# Varying an antibody Fv against an Acinetobacter DUF2591 protein

A lysine on a loop of the target, an Acinetobacter DUF2591 domain-containing protein, offers a binder both a positive charge and a long hydrocarbon stem. The heavy-chain loops of the starting antibody Fv gather around it. All structures here, and all verdicts on binding, are computed rather than measured.

Target sequence: MKVSELSFEQLPSILAIAMKVKTTPVIDWELCGKLVEKEKISIVRSYSRWNAFYVGPRSDSREAEQVGDNAIEAVVKCFIEKKLGNEI

Starting Fv: VH: EVQLVESGGGLVQPGRSLRLSCTASGFTFRGNDYDWVRQAPGKGLEWVAEIIIGFMDVHTEYAESVKGRFTISRDDSKSIVYLQMNSLRTEDTALYYCTRTPNDLLSSNPYKGMDVWGKGTTVTVSS VL: DIQMTQSPSSVSASVGDRVTITCRASQSIFDFLNWYQQKPGKAPKLLIYKAKNLESGVPSRFSGSGSGTDFTLTISSLQPEDFASYFCQQDYGRPKTFGGGTKVEME

Backbone model:
Amino acid sequence: MKVSELSFEQLPSILAIAMKVKTTPVIDWELCGKLVEKEKISIVRSYSRWNAFYVGPRSDSREAEQVGDNAIEAVVKCFIEKKLGNEI
Amino acid sequence: EVQLVESGGGLVQPGRSLRLSCTASGFTFRGNDYDWVRQAPGKGLEWVAEIIIGFMDVHTEYAESVKGRFTISRDDSKSIVYLQMNSLRTEDTALYYCTRTPNDLLSSNPYKGMDVWGKGTTVTVSS
Amino acid sequence: DIQMTQSPSSVSASVGDRVTITCRASQSIFDFLNWYQQKPGKAPKLLIYKAKNLESGVPSRFSGSGSGTDFTLTISSLQPEDFASYFCQQDYGRPKTFGGGTKVEME
């Protein structure tokens, strides 16, 4: 299953694995801010959706790019893809 | 050469304590998580404990059979993983392996399994 | 706890045979399953991680498949050095759990 296909209900448990934490995290703006700050995740608004990605080492390339209906979803999926890979 | 070397095993009476050490060499110690896995004579593999660098903090987990009696710890300055085993029981008799898992929070590569194993150290708990 | 049911417990095979080992999880573990090989008197060795990725240095005759609850390790053409015990291990939940093992032995 691709990370982009994860349902809202699946995100907390998979995020806990990616973060290597004991307890299922609450997915909110505080957590999203910690992810963005520590991981240096970029966020952009595209049409009616949000994109999150890592800046690659070469020529403004984007890594682990994910799209979500809100910024939190995009950031969480981006982090999951970066740590666990695109398929889980 | 990438290596994990366990030591500290031996023969002890039930109720006694032992401390196992796992000395790492040939790789950057801090970038990894560590587990203890044991194997009773002629039996399969049983996971015992882990020490993991998480997003927020370093934490540990234990198999139910050892919880409250065993403590895993790490000394990054010495590149050693420890397993303190208290209140030993005969069912703790096994060959104890130390393992490395590359930490995917600290790596640009995705998750992997336990990619390095030591040769193990034998613990025998007997009257 | 997530139970890992591994089958068969042993298999007798000849060099050149195709060997298939299965592992079933008591609940979905997505693809967080690893396979290990253990030869007598030796430590286990990682073969496959995340269900289907070969560890560096593992021969291409080994392959893994599956996700969710049902997983398979396949040796396409058994070699003399492949007579060993094989273990699956889930890394989705805690405690981490191993399957009971499969001994592959010479017929």

H: and L: mark the binder's heavy and light chains, and unprefixed residues belong to the target. Numbering is sequential along each chain and follows no antibody scheme. Each step mutates the incumbent, the best design so far.

## Step 1: H:p.His59Arg and H:p.Asp104Gln

This pair reads as a loss in predicted affinity. H:His59 in CDR-H2 hydrogen-bonds to the Lys20 backbone and lies against Val21 and Lys22, while H:Asp104 in CDR-H3 forms a salt bridge with Lys20. The variant docks differently, with H:Arg59 pairing with Asp69 and H:Gln104 grazing Phe8. Neither mutation can be blamed separately.

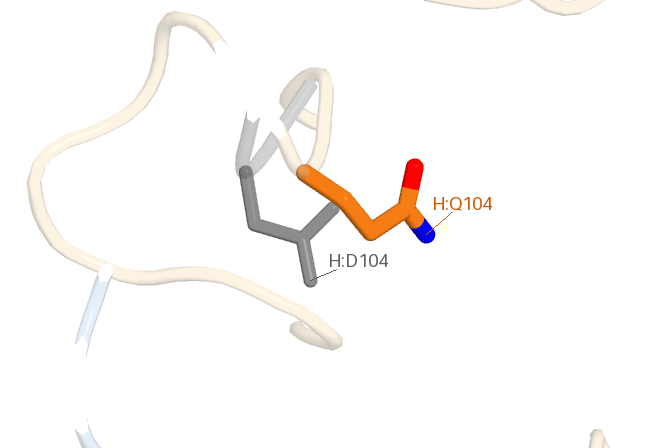
H:p.Asp104Gln with the old binder superposed on the new pose, old side chain gray and new orange; target residues, otherwise blue, are too distant to appear. The close-ups each come from a single predicted structure, whose polar contacts are dashed; some don't hold up in repeat predictions, and the text doesn't count them.

## Step 2: H:p.Asn103Gln

This mutation sharply lowers predicted affinity. H:Asn103 in CDR-H3 rests against Lys20, whereas the variant cannot be placed reliably. Glutamine keeps the amide but adds a methylene, suggesting little room for extra length.

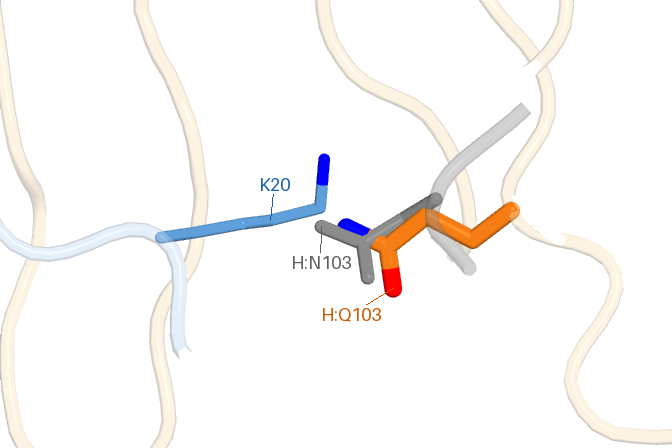
H:p.Asn103Gln beside Lys20, superposed on the earlier pose.

## Step 3: H:p.Phe55Val

The variant is predicted to be a much weaker binder. H:Phe55 in CDR-H2 nestles among Met19, Lys34, Leu35, Lys38 and Phe79, and its backbone hydrogen-bonds to Lys38 and the Met19 backbone. Valine yields no dependable complex. Although hydrophobic, it is probably too short to fill this pocket.

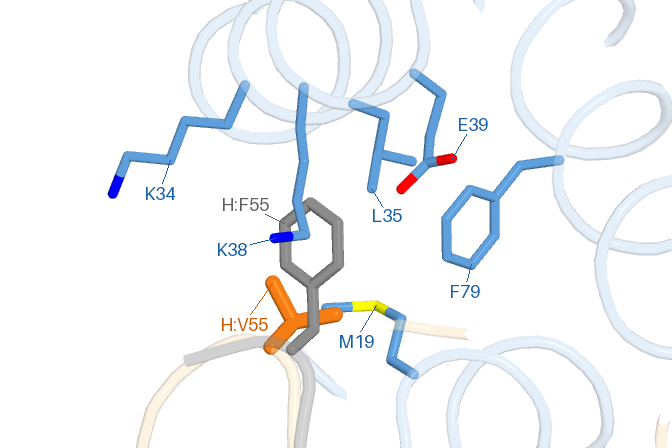
H:p.Phe55Val among Met19, Lys34, Leu35, Lys38, Glu39 and Phe79.

## Step 4: H:p.Leu105Trp and H:p.Tyr111Glu

Computed affinity declines steeply from the incumbent. In CDR-H3, H:Leu105 touches Met19, Lys20, Phe79 and Lys83, and H:Tyr111 shares a backbone hydrogen bond with Lys83. The variant's placement is uncertain. Tryptophan may crowd the site, or glutamate may unsettle the loop.

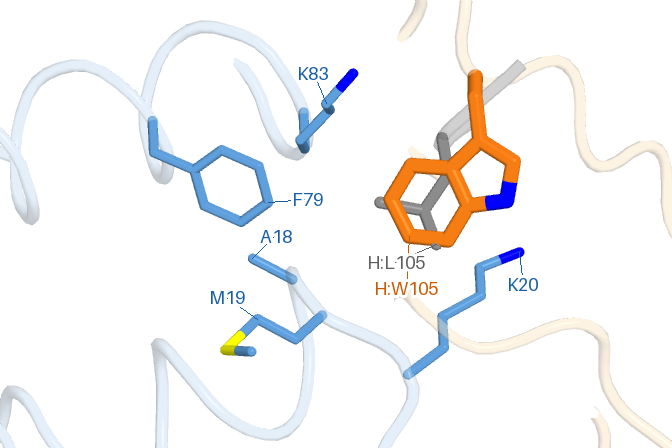
H:p.Leu105Trp with Ala18, Met19, Lys20, Phe79 and Lys83.

## Step 5: H:p.Gly54Leu and H:p.Phe55Tyr

With these mutations, the binder is expected to fall far short of the incumbent. H:Gly54 in CDR-H2 only brushes Met19 and Lys20, next to the pocket holding H:Phe55. No clear binding mode emerges for the pair. Leucine adds bulk and tyrosine brings a hydroxyl to a largely nonpolar pocket, so either could be responsible.

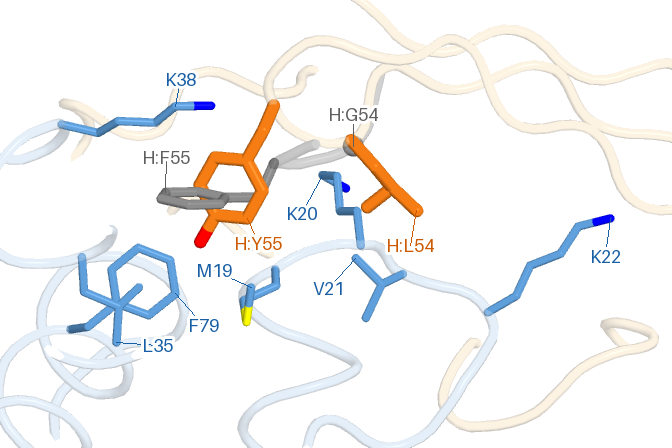
H:p.Gly54Leu and H:p.Phe55Tyr near Met19, Lys20, Leu35, Lys38 and Phe79, superposed on the earlier pose.

## Step 6: H:p.Pro110Glu

The prediction here is a large loss in affinity. H:Pro110 in CDR-H3 skims Lys83, Leu84 and Gly85, and the variant has no trustworthy pose. Such light contacts hardly explain the loss, but proline's rigid ring may hold the loop in shape.

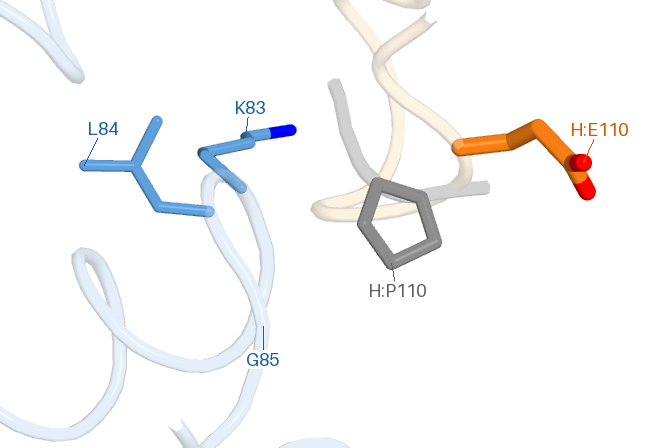
H:p.Pro110Glu near Lys83, Leu84 and Gly85, superposed on the earlier pose.

## Step 7: L:p.Tyr92His

This mutation greatly lowers modelled affinity. L:Tyr92 in CDR-L3 leans on Ile17 in a target helix, while histidine leaves the docking unresolved. Its smaller, more polar ring probably covers isoleucine less well.

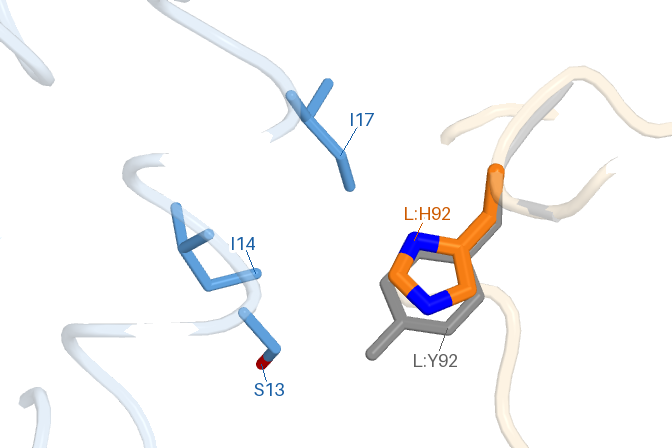
L:p.Tyr92His near Ser13, Ile14 and Ile17, superposed on the earlier pose.

## Step 8: H:p.Met56Tyr

This variant is a stronger binder in the prediction and becomes the incumbent. H:Met56 in CDR-H2 makes only glancing contact with Val21 and Lys34, whereas H:Tyr56 settles against Met19 and Val21. The broad, rigid ring plausibly extends the hydrophobic contact made by neighbouring H:Phe55.

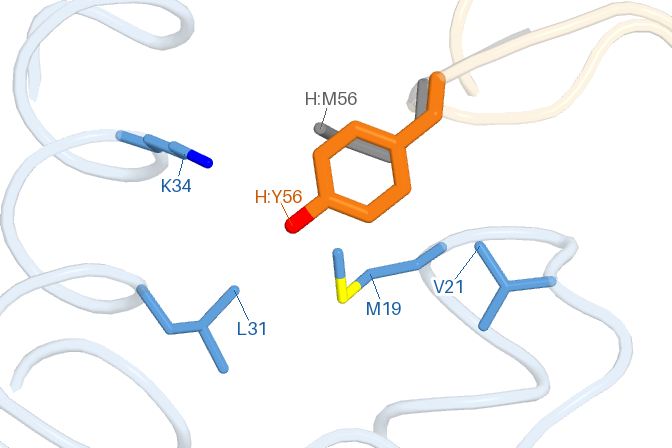
H:p.Met56Tyr with Met19, Val21, Leu31 and Lys34.

## Step 9: L:p.Lys52His

Computed affinity shows no real departure from the incumbent, which is retained. L:Lys52 in CDR-L2 forms a salt bridge with Glu87, and histidine makes no lasting contact. The bridge apparently contributes little, as is common when water competes for both charges.

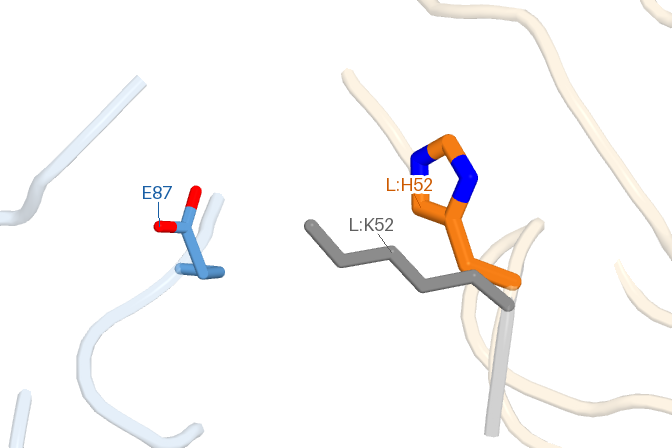
L:p.Lys52His beside Glu87.

## Step 10: H:p.Gly54Glu and H:p.Tyr56Leu

With this pair in place, the binder is predicted to underperform the incumbent severely. Glutamate adds bulk and charge where H:Gly54 approaches Met19 and Lys20, and leucine removes the ring lying on Met19 and Val21. No reliable complex results, and the two effects cannot be separated.

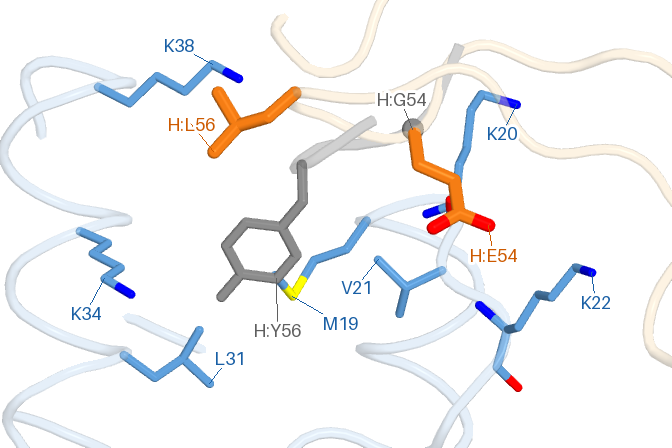
H:p.Gly54Glu and H:p.Tyr56Leu near Met19, Lys20, Val21 and Lys34, superposed on the earlier pose.

## Step 11: L:p.Phe32His

This reads as a heavy loss in predicted affinity. L:Phe32 in CDR-L1 contacts Ile17 and Leu84, and the variant's position is left in doubt. These aliphatic side chains offer histidine's nitrogens no hydrogen bonds, which may explain the preference for phenylalanine.

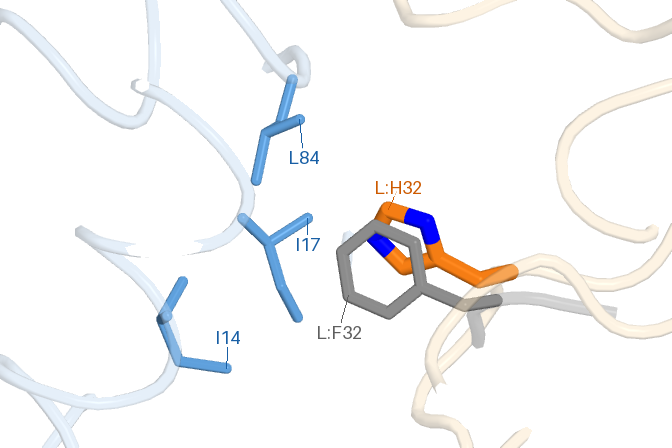
L:p.Phe32His with Ile14, Ile17 and Leu84.

## Step 12: H:p.Asn109Val and L:p.Asp31Ala

Together these mutations raise predicted affinity, and both are carried forward. In CDR-L1, L:Asp31 touches Ile88, and alanine keeps that contact while adding a hydrogen bond between the backbones. Removing a negative charge near Glu87 may ease the approach. In CDR-H3, neither H:Asn109 nor H:Val109 steadily contacts the target, but an effect on loop shape is possible, so the credit belongs to the pair.

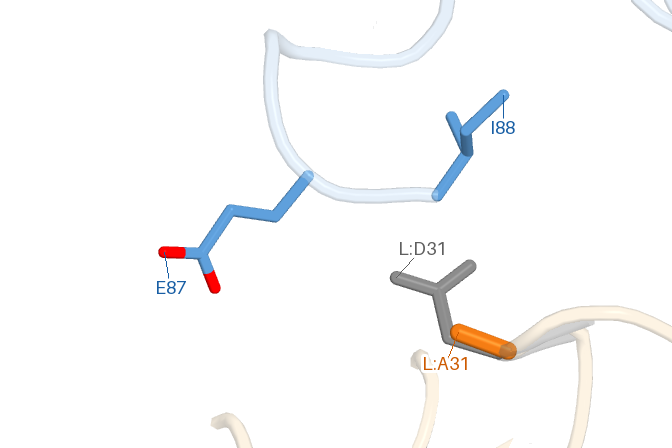
L:p.Asp31Ala beside Glu87 and Ile88.

## Step 13: L:p.Tyr92Asn

The variant is expected to be a weaker binder. In the current incumbent, L:Tyr92 hydrogen-bonds to Ser13 as well as covering Ile17. Asparagine loses the bond and scarcely reaches Ile17. As with histidine, a smaller polar side chain seems a poor substitute here.

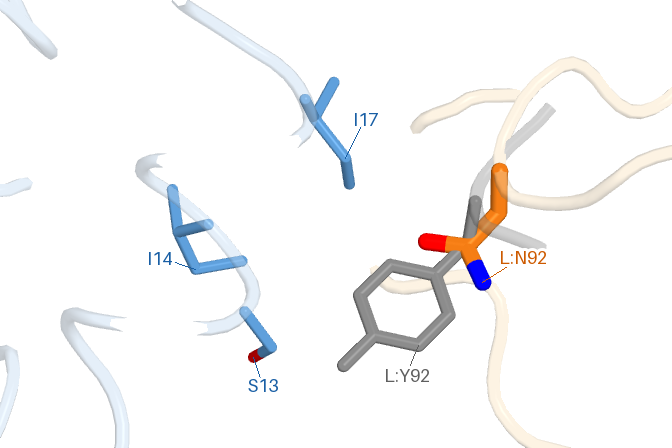
L:p.Tyr92Asn with Ser13, Ile14 and Ile17.

## Step 14: H:p.Asp104Ser

Computed affinity improves on the incumbent, and the mutation is kept. H:Asp104 pairs with Lys20 and rests on Lys83. Serine gives up the salt bridge but stays against Lys83, gaining hydrogen bonds through its own backbone and to the lysine's. These may be worth more than the ion pair, since H:Asp33 in CDR-H1 already balances Lys20. The decline in step 1 therefore need not reflect the lost charge.

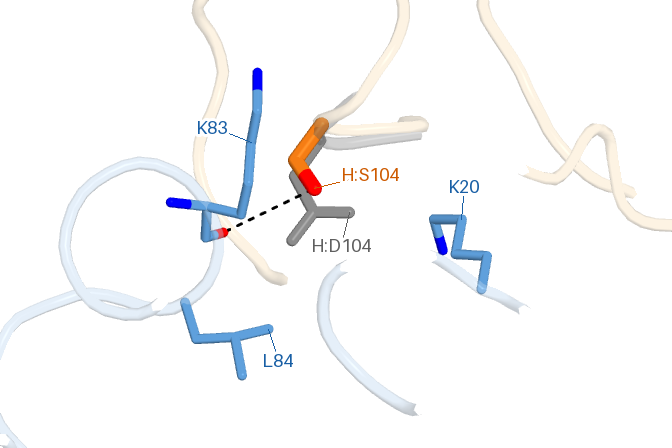
H:p.Asp104Ser with Lys20, Lys83 and Leu84.

## Step 15: H:p.Gly54Lys

With lysine in place, the binder falls far below the incumbent in predicted affinity. Glycine's light contact with Met19 and Lys20 gives way to an uncertain pose. Leucine and glutamate also fared poorly here, though alongside other mutations. Taken together, the results suggest a need for glycine's small size or backbone freedom.

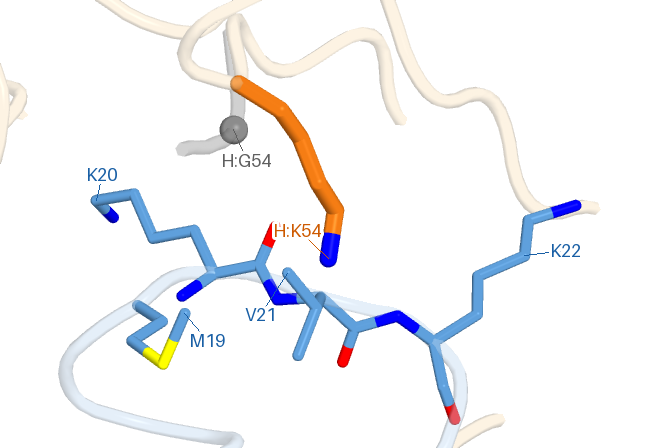
H:p.Gly54Lys near Met19, Lys20, Val21 and Lys22, superposed on the earlier pose.

## The resulting design

The best design carries H:p.Met56Tyr, H:p.Asp104Ser, H:p.Asn109Val and L:p.Asp31Ala. It is predicted to bind far better than the start, and its interface is modelled with confidence.

Final Fv: VH: EVQLVESGGGLVQPGRSLRLSCTASGFTFRGNDYDWVRQAPGKGLEWVAEIIIGFYDVHTEYAESVKGRFTISRDDSKSIVYLQMNSLRTEDTALYYCTRTPNSLLSSVPYKGMDVWGKGTTVTVSS VL: DIQMTQSPSSVSASVGDRVTITCRASQSIFAFLNWYQQKPGKAPKLLIYKAKNLESGVPSRFSGSGSGTDFTLTISSLQPEDFASYFCQQDYGRPKTFGGGTKVEME

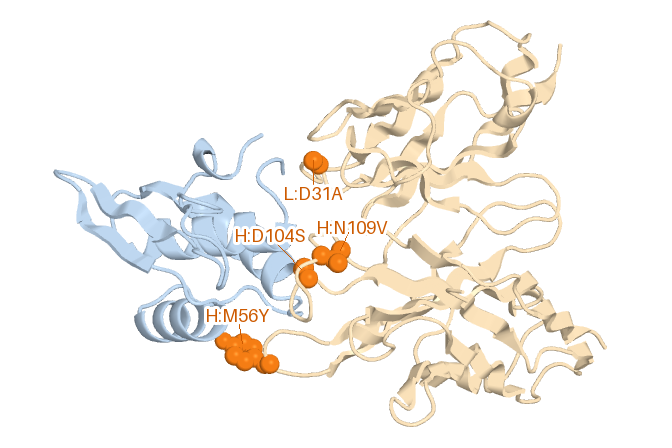
The whole complex, target pale blue and binder pale orange, with side chains that differ from the start as orange spheres.

## What this target wants

The predictions favor well-fitted nonpolar contacts, with H:Phe55 in the pocket around Met19, Leu35 and Phe79, H:Tyr56 on Met19 and Val21, and L:Phe32 and L:Tyr92 over Ile17. Around Lys20, the modelled interface uses acidic H:Asp33, compact H:Asn103 and aliphatic H:Ile52 and H:Leu105, while H:His59 and H:Glu61 engage Lys22. Of this group around the two lysines, only H:Asn103 is tested alone.

The predictions also favor small residues that allow backbone hydrogen bonding, namely H:Ser104 at Lys83 and, in company with H:Val109, L:Ala31 at Ile88. Salt bridges from H:Asp104 and L:Lys52 appear dispensable. The changes to avoid are smaller or more polar replacements for the contacting aromatic rings, extra length at H:Asn103, and substitutions at H:Gly54 or H:Pro110, which seem to matter far more than their light contacts suggest.